The target is single-stranded DNA-binding protein from Chloroflexota.

Target sequence: MSLEMHVIGGYVGSDPETREVNGREEPQQVTSFSVAVNDSRRKDSPPTWYRVTAWNGLGNVVGQYVRKGDYVVVTADRLRVSTWEDRSGETRVTLELTASAVDFSANRRGETEAESEPKEEIPF

Starting minibinder: SAEAFFRRASRVARRLAREEARRQGSRRLYRQLLAIFRRYPQTLRDLFADMPRNAQDPPRFADRVARSFVQTAVRELRRLQ

Folding the sequences together gives this model.
């Protein structure tokens, strides 16, 4: 008997994006994000990029707590490889995982009022 | 250290495998789960080696990874029955 499981660990490349899609009786939510997986054994290699999709309750947690730069471990049961052409006609490949679980560990997050409003002007 | 977190995750995964196998009354499930855990130990070590040093609560993170792995493996084995 063959089992297929995929476990990746890497850094989130962009803040997750959540959207609603039609469900049978109520809308379902899907959250997508990218993960860069580095190969420490081949330091000159570019990262391998995965597009991760998380549905419904898992997607809600991901959308609420996961941000660009976080380290995550994604466990999935299926990998799909898709191709598409970019604007210059070049074929691009996307590695897609539908997550069974996403475990995250925030890096010293909470920087920074990088912009704008002085939200860190502390209420405490 | 990465090795300590891998060993912790491995212990948690084995414990969870026993608990799930006992709940289902299945020695076969236990053996199948252990076989999965032994397949790629170096890959699993790499996950914790790549974890950032400023990560929050690394032991709890390791425990969650182990739980996620076991839960997914149980679901996939059930689907293949």
């Amino acid at each position: 008997m063959s089992l297929e499981m995929h476990v990746i660990g890497g850094y989130v490349g962009s803040d997750p994006e959540t959207r609603e899609v039609n469900g049978r009786e109520e809308p379902q939510q899907v959250t997508s994000f990218s993960v860069a997986v580095n190969d420490s054994r081949r330091k000159d290699s570019p990262p391998t990029w995965y597009r991760v999709t998380a549905w419904n309750g898992l997607g809600n947690v991901v959308g609420q707590y996961v941000r660009k730069g976080d380290y995550v471990v994604v466990t999935a049961d299926r990998l799909r490889v898709s191709t598409w052409e970019d604007r210059s006609g070049e074929t691009r490949v996307t590695l897609e995982l539908t997550a069974s679980a996403v475990d995250f560990s925030a890096n010293r997050r909470g920087e920074t009022e990088a912009e704008s409003e002085p939200k860190e002007e502390i209420p405490f | 250290s990465a090795e300590a977190f891998f060993r912790r995750a491995s212990r948690v995964a084995r414990r969870l495998a026993r608990e799930e196998a006992r709940r289902q009354g299945s020695r076969r499930l236990y053996r199948q789960l252990l076989a999965i855990f032994r397949r790629y130990p170096q890959t699993l070590r790499d996950l914790f080696a790549d974890m950032p040093r400023n990560a929050q609560d690394p032991p709890r993170f390791a425990d969650r990874v182990a739980r996620s792995f076991v839960q997914t493996a149980v679901r996939e084995l059930r689907r293949l029955q």

Nothing was measured at the bench; all structures and effects on binding are a model's predictions.

## Trial 1: E76Q

With E76Q, the binder was predicted to bind more tightly. Its Glu76, on helix 4, had sat near the target's Asp77, putting two negative charges together. Gln76 still lay against target Leu3 and Asp77 and added a hydrogen bond to the target's Glu4 backbone. The neutral amide probably helped by removing the repulsion and offering a donor. E76Q was carried forward.

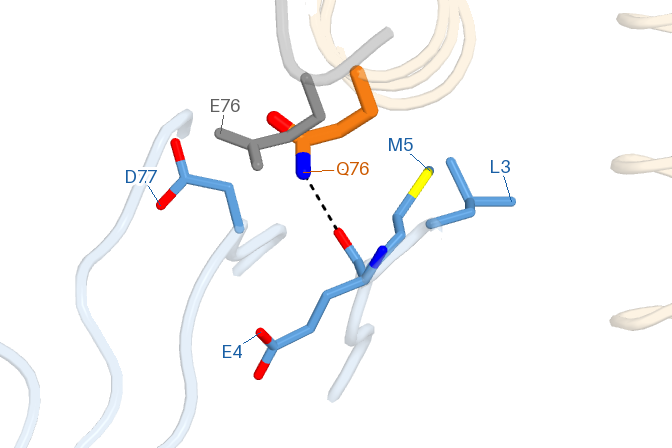
E76Q with target Leu3, Glu4, Met5 and Asp77; the old side chain is gray, the new one orange and the target's residues blue. Only one of the repeated predictions is pictured each time, with dashes for its possible hydrogen bonds; some don't hold up in repeat predictions, and the text doesn't count them.

## Trial 2: T43H

With T43H installed, the design was predicted to be an inferior binder. Threonine and histidine at this helix 2 position both only grazed target Val7. Elsewhere, binder Tyr40 lost its hydrogen bond to the target's Met5 backbone, and binder Asp46 its salt bridge to target Arg41, so the cost may have been indirect.

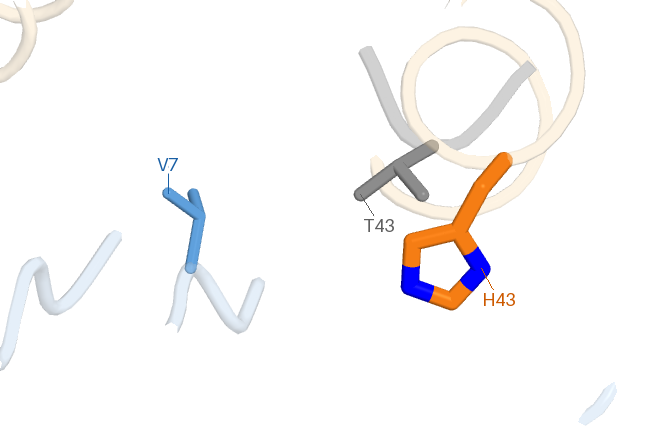
T43H beside target Val7.

## Trial 3: T72V/L80Q

Owing to T72V/L80Q, the modelled complex weakened sharply. On helix 4, Val72 kept threonine's packing against target Met5, Thr75 and Ser100, but had no hydroxyl to bond with that serine. Binder Leu80 had covered target Met1, Ser2 and Leu3, whereas Gln80 packed only against Met1 and bonded to the Ser2 backbone. Either the missing hydroxyl or the reduced hydrophobic cover could have been responsible.

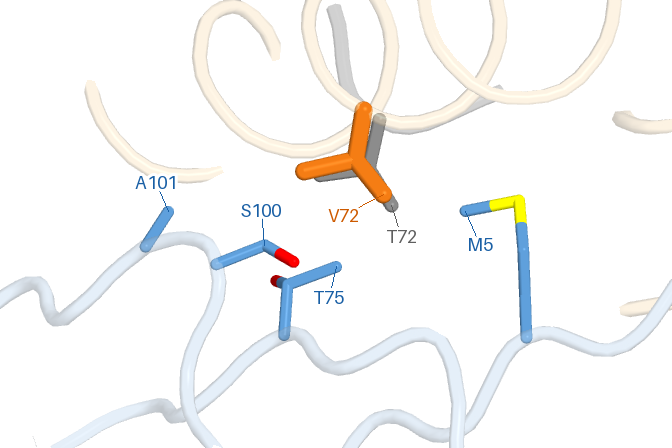
T72V with target Met5, Thr75, Ser100 and Ala101.

## Trial 4: F6Q

The binding prediction for F6Q was a large loss. Neither residue at this helix 1 position made lasting contact with the target, yet binder Leu47 came away from target Ile8, and binder Phe61 from target Tyr71. The phenylalanine may support the binder's own fold, a job a polar glutamine would do poorly.

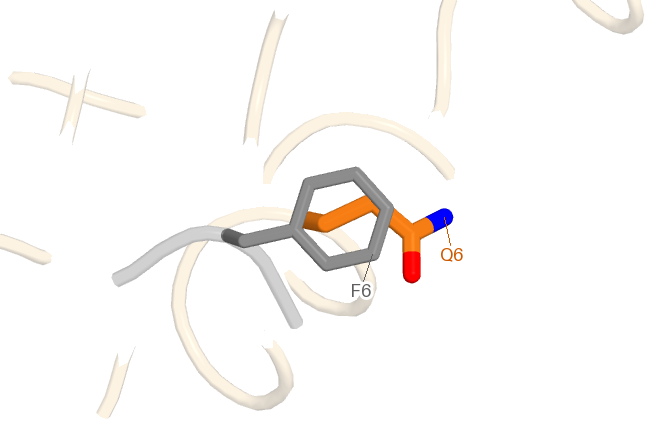
F6Q, with no target residue near enough to draw.

## Trial 5: P58N

As for P58N, predicted binding improved. Pro58, in a binder loop, had no stable target contact, and Asn58 only brushed target Ser105. Binder Asp50 gained a hydrogen bond to target Asn38, while some packing was lost elsewhere. Replacing the rigid proline may have let the loop settle in a way that suits asparagine, though the contacts give no clear explanation. The best design so far became E76Q/P58N.

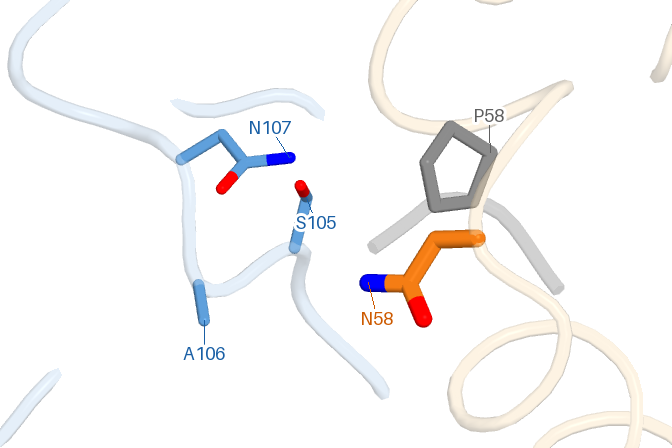
P58N with target Ser105, Ala106 and Asn107.

## Trial 6: R14Y

The R14Y replacement left predicted affinity about the same. Neither arginine nor tyrosine engaged the target from this helix 1 site. Binder Leu47 lost its backbone hydrogen bond to target Tyr71 at no evident cost, and Arg14 stayed.

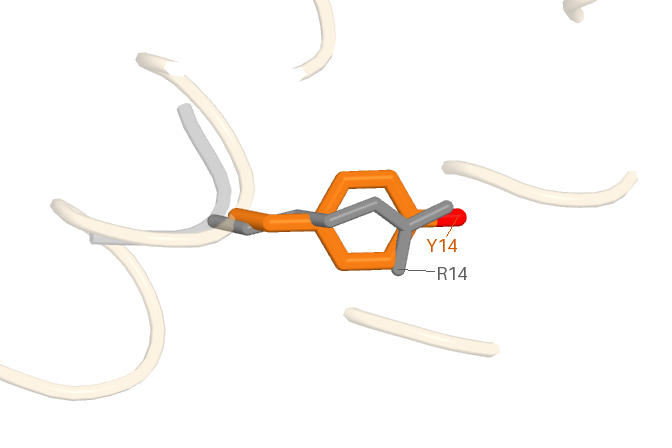
R14Y, with no target residue close enough to show.

## Trial 7: A73F/Q76R

With A73F/Q76R, the binder was predicted to bind far less tightly. On helix 4, Ala73 had touched target Met5, and Phe73 reached target Leu3 as well, while binder Ile36 lost its hold on that leucine. Arg76 stayed against target Asp77 but gave up glutamine's bond to the target's Glu4 backbone. Crowding by the ring or loss of that bond could explain the result; the paired replacements leave this open.

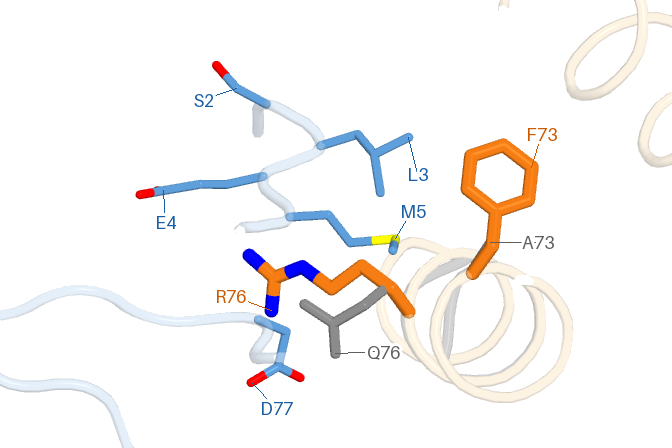
A73F/Q76R with target Ser2, Leu3, Glu4, Met5 and Asp77.

## Trial 8: V65K

With V65K installed, the design was expected to be a much poorer binder. Val65, on helix 4, had rested against Val73 and Asp103 in the target's strands. The lysine variant could not be placed reliably on the target, so its contacts are unknown. A long, charged side chain probably fitted badly in a snug site, even with an aspartate nearby.

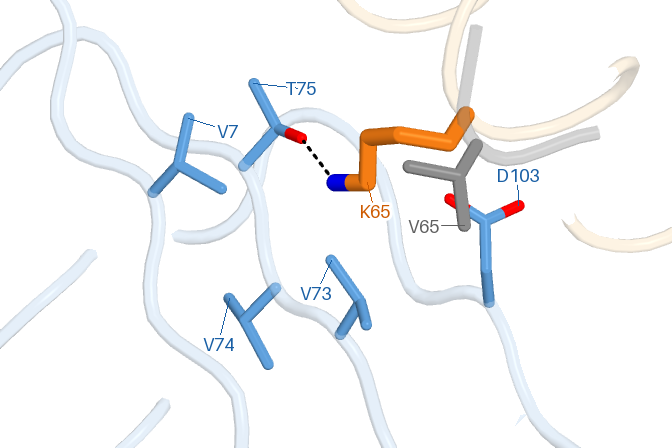
V65K with target Val7, Val73, Val74, Thr75 and Asp103.

## Trial 9: T72Y

Owing to T72Y, the predicted complex weakened greatly. The binder's Tyr72 reached target Val7 and bonded to the backbone of target His6 and Ala76, but lost threonine's packing and hydrogen bond with target Ser100. Binder Phe61 also left target Val73, and binder Ala73 left target Met5. The large ring seems to have made its new contacts at the expense of the surrounding fit.

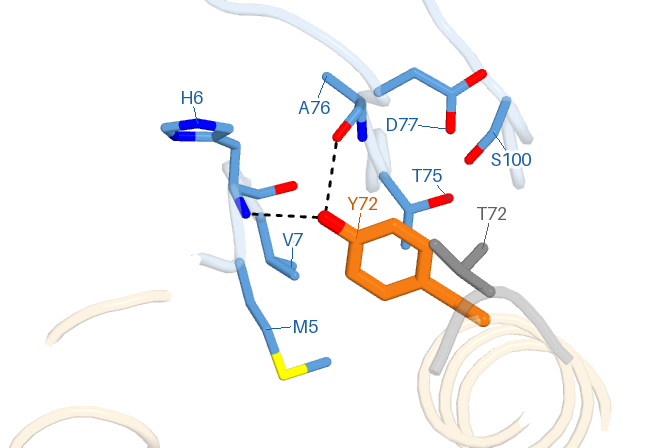
T72Y with target Met5, His6, Val7, Thr75, Ala76, Asp77 and Ser100.

## Trial 10: F69L

The computed result for F69L was a loss of binding. From helix 4, leucine met target Met5 and Val7 just as phenylalanine had. However, binder Leu47 no longer packed against target Gly9, nor binder Thr72 against target Ser100. The broader aromatic ring likely fills this hydrophobic patch better and keeps its neighbours seated.

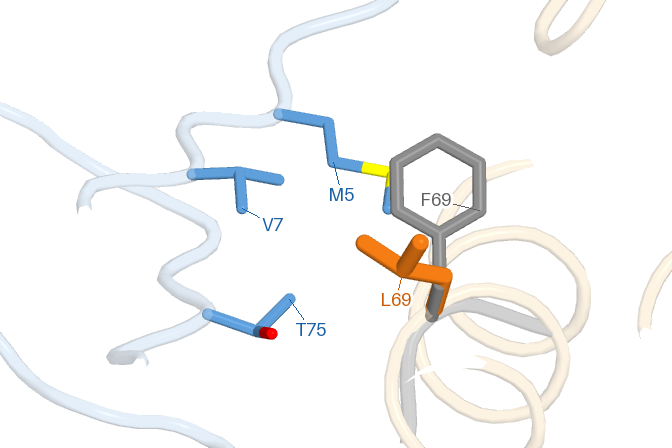
F69L with target Met5, Val7 and Thr75.

## Trial 11: R39Y/L47K

In the case of R39Y/L47K, predicted binding suffered badly. On helix 2, Arg39 had only skimmed target Leu3, and Tyr39 made no lasting contact. Binder Leu47 had lain across target Val7, Ile8 and Gly9, with a backbone hydrogen bond to target Tyr71; Lys47 merely grazed target Gly9 and Asn38. Putting a charge on that nonpolar strand surface is the likelier cause, although neither replacement was tried alone.

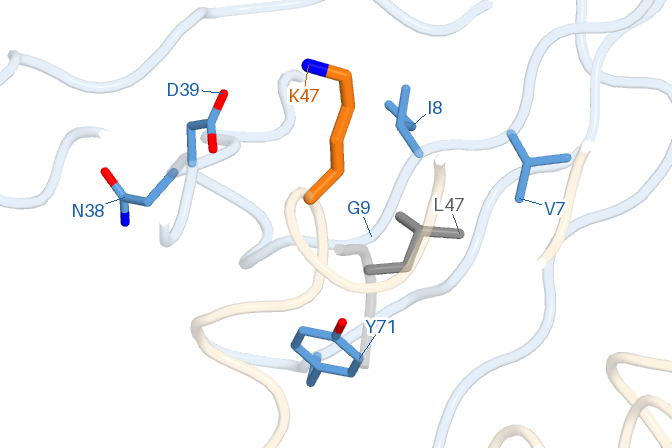
L47K with target Val7, Ile8, Gly9, Asn38, Asp39 and Tyr71.

## Trial 12: M51L

The M51L replacement compromised predicted affinity. Both side chains leaned on target Tyr71 from a binder loop, but with leucine, the backbone hydrogen bonds from binder Leu47 to target Tyr71 and binder Asp50 to target Tyr11 disappeared. Flexible, unbranched methionine may adapt to the ring with less disturbance nearby.

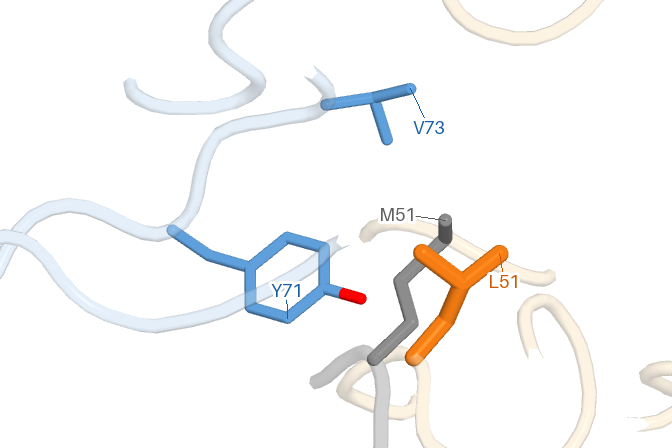
M51L with target Tyr71 and Val73.

## Trial 13: A49V

With A49V, the binder was predicted to bind about as tightly as the best design so far. Ala49, on helix 2, had hardly reached target Ser40, while valine packed against both Asn38 and Ser40 in that loop. Binder Phe48 gained packing on the target's strands, but binder Leu47 lost its contacts with target Ile8, Gly9 and Tyr71. The changes apparently cancelled, and Ala49 stayed.

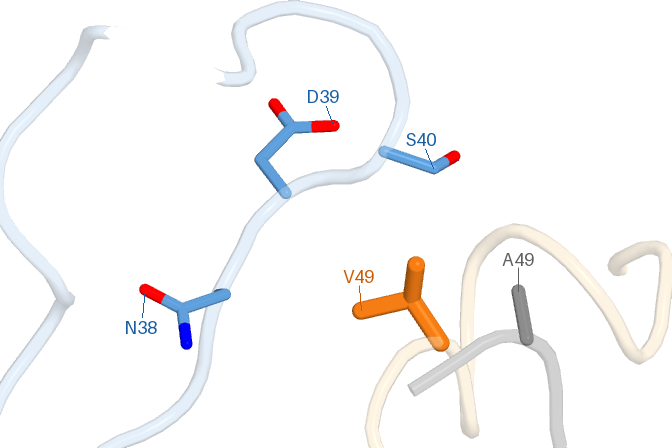
A49V with target Asn38, Asp39 and Ser40.

## Trial 14: N58R

With N58R installed, the design was computed to be a far inferior binder. Arginine brushed target Ser105 just as asparagine had, so the contacts do not explain the drop. Asparagine readily adopts unusual backbone angles, which may matter in this binder loop. Simply being rid of proline was evidently not enough.

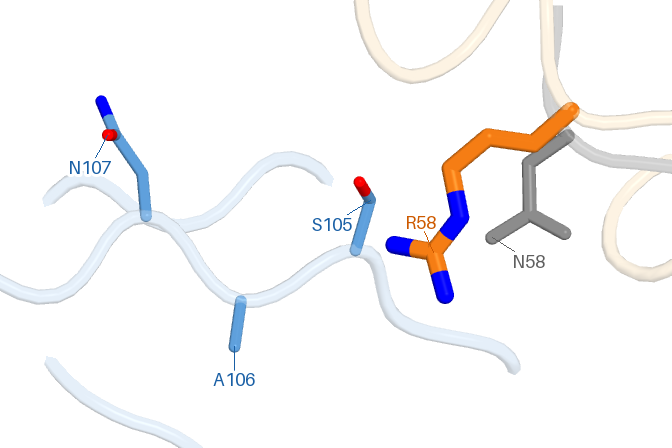
N58R with target Ser105, Ala106 and Asn107.

## Trial 15: A9F/T43H

Owing to A9F/T43H, the modelled complex strengthened. Where binder Thr43 had only grazed target Val7, His43 now formed a hydrogen bond to its backbone. Binder Asp50 also traded its bonds to target Tyr11 and Asn38 for one to target Ser40. Position 9, on helix 1, had no steady target contact before or after.

T43H without A9F had been unfavorable, so Phe9 may have adjusted the binder's internal packing to position the histidine. That earlier trial also lacked P58N, however, so Phe9 cannot be given sole credit. Both replacements were carried forward alongside E76Q/P58N.

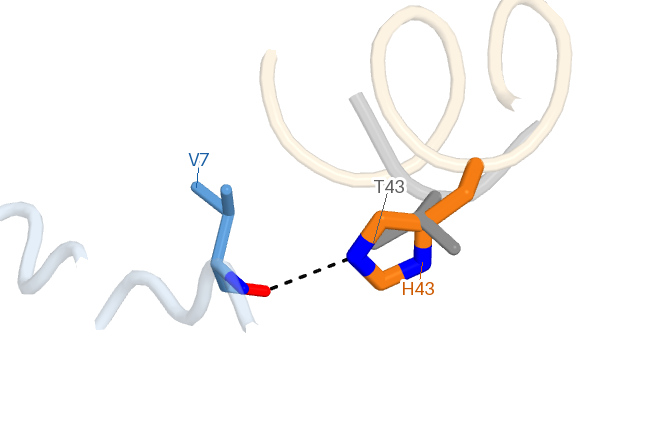
T43H next to target Val7.

## Trial 16: L47D

The binding prediction for L47D was a loss. The binder's Asp47 made a backbone hydrogen bond to target Tyr71 but abandoned leucine's packing on target Val7, Ile8 and Gly9. Binder His43 lost its bond to target Val7 too. As with lysine, a charged group seems a poor substitute for hydrophobic cover on this strand.

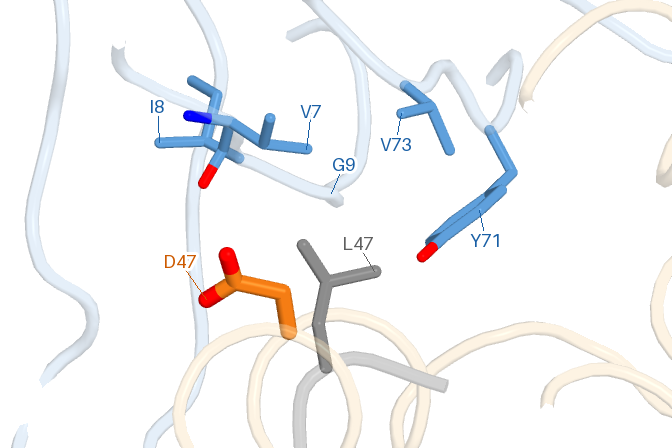
L47D with target Val7, Ile8, Gly9, Tyr71 and Val73.

## Trial 17: A73N

As for A73N, predicted binding suffered. Asparagine kept alanine's contact with target Met5, while binder Leu80 slipped off target Ser2. A larger, polar amide probably suits the methionine less well, and asparagine is also less favorable in a helix.

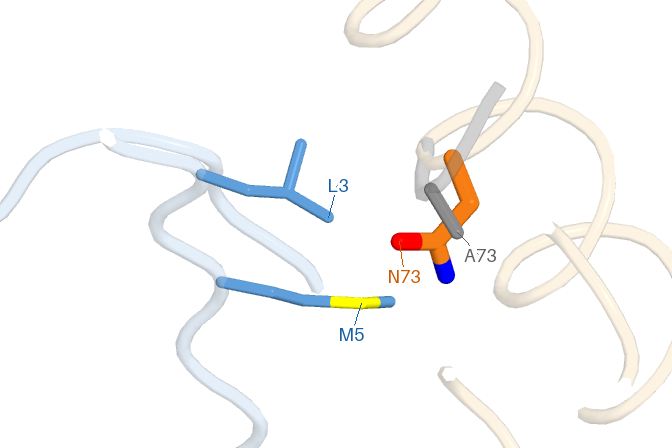
A73N with target Leu3 and Met5.

## Trial 18: R79K

The R79K replacement left computed affinity essentially unchanged. Arg79, on helix 4, had made glancing contact with target Met1 and Asp77, and lysine only with the latter. Keeping the charge at such a loosely engaged site appeared to change little, and Arg79 stayed.

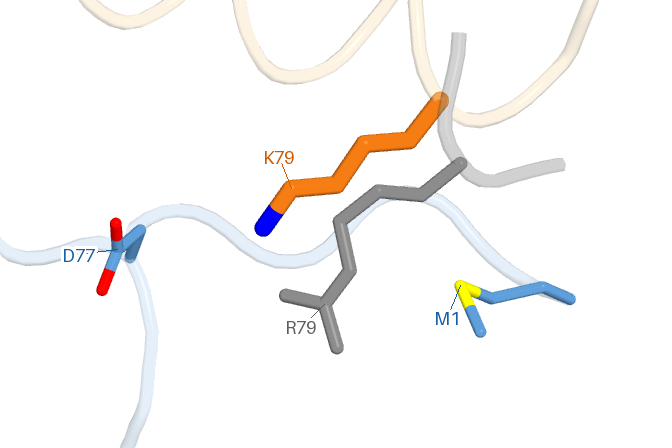
R79K with target Met1 and Asp77.

## The final design

The best design overall carried A9F/T43H/P58N/E76Q. It was predicted to bind far better than the starting design, with a confidently modelled interface.

Final sequence: SAEAFFRRFSRVARRLAREEARRQGSRRLYRQLLAIFRRYPQHLRDLFADMPRNAQDNPRFADRVARSFVQTAVRQLRRLQ

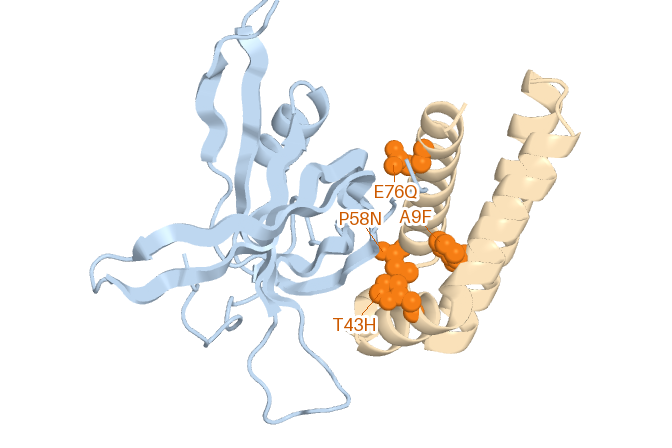
The whole final complex, with the target pale blue, the binder pale orange and side chains that differ from the start as orange spheres.

## What this target wants

The predictions favored hydrophobic cover over the target's N-terminal segment and strands. Binder Leu47 lay across target Val7 to Gly9, Phe69 on target Met5 and Val7, and compact Val65 on target Val73, alongside binder Phe61, which was never varied. Small Ala73 suited target Met5, flexible Met51 suited target Tyr71, and binder Leu80 covered the target's first residues.

Around that packing, they favored modestly sized polar groups: binder Thr72 bonding to target Ser100, and neutral Gln76 beside target Asp77, bonding to the target's Glu4 backbone. Binder His43 bonded to the target's Val7 backbone, but paid off only in the design that also had Phe9 and Asn58.

They disfavored charge at binder positions 47 and 65, an acid at 76, extra bulk at 72 or 73, and leucine at 51 or 69. They also favored keeping the binder's Phe6 and Asn58, whose replacement was costly even though they made little or no contact with the target.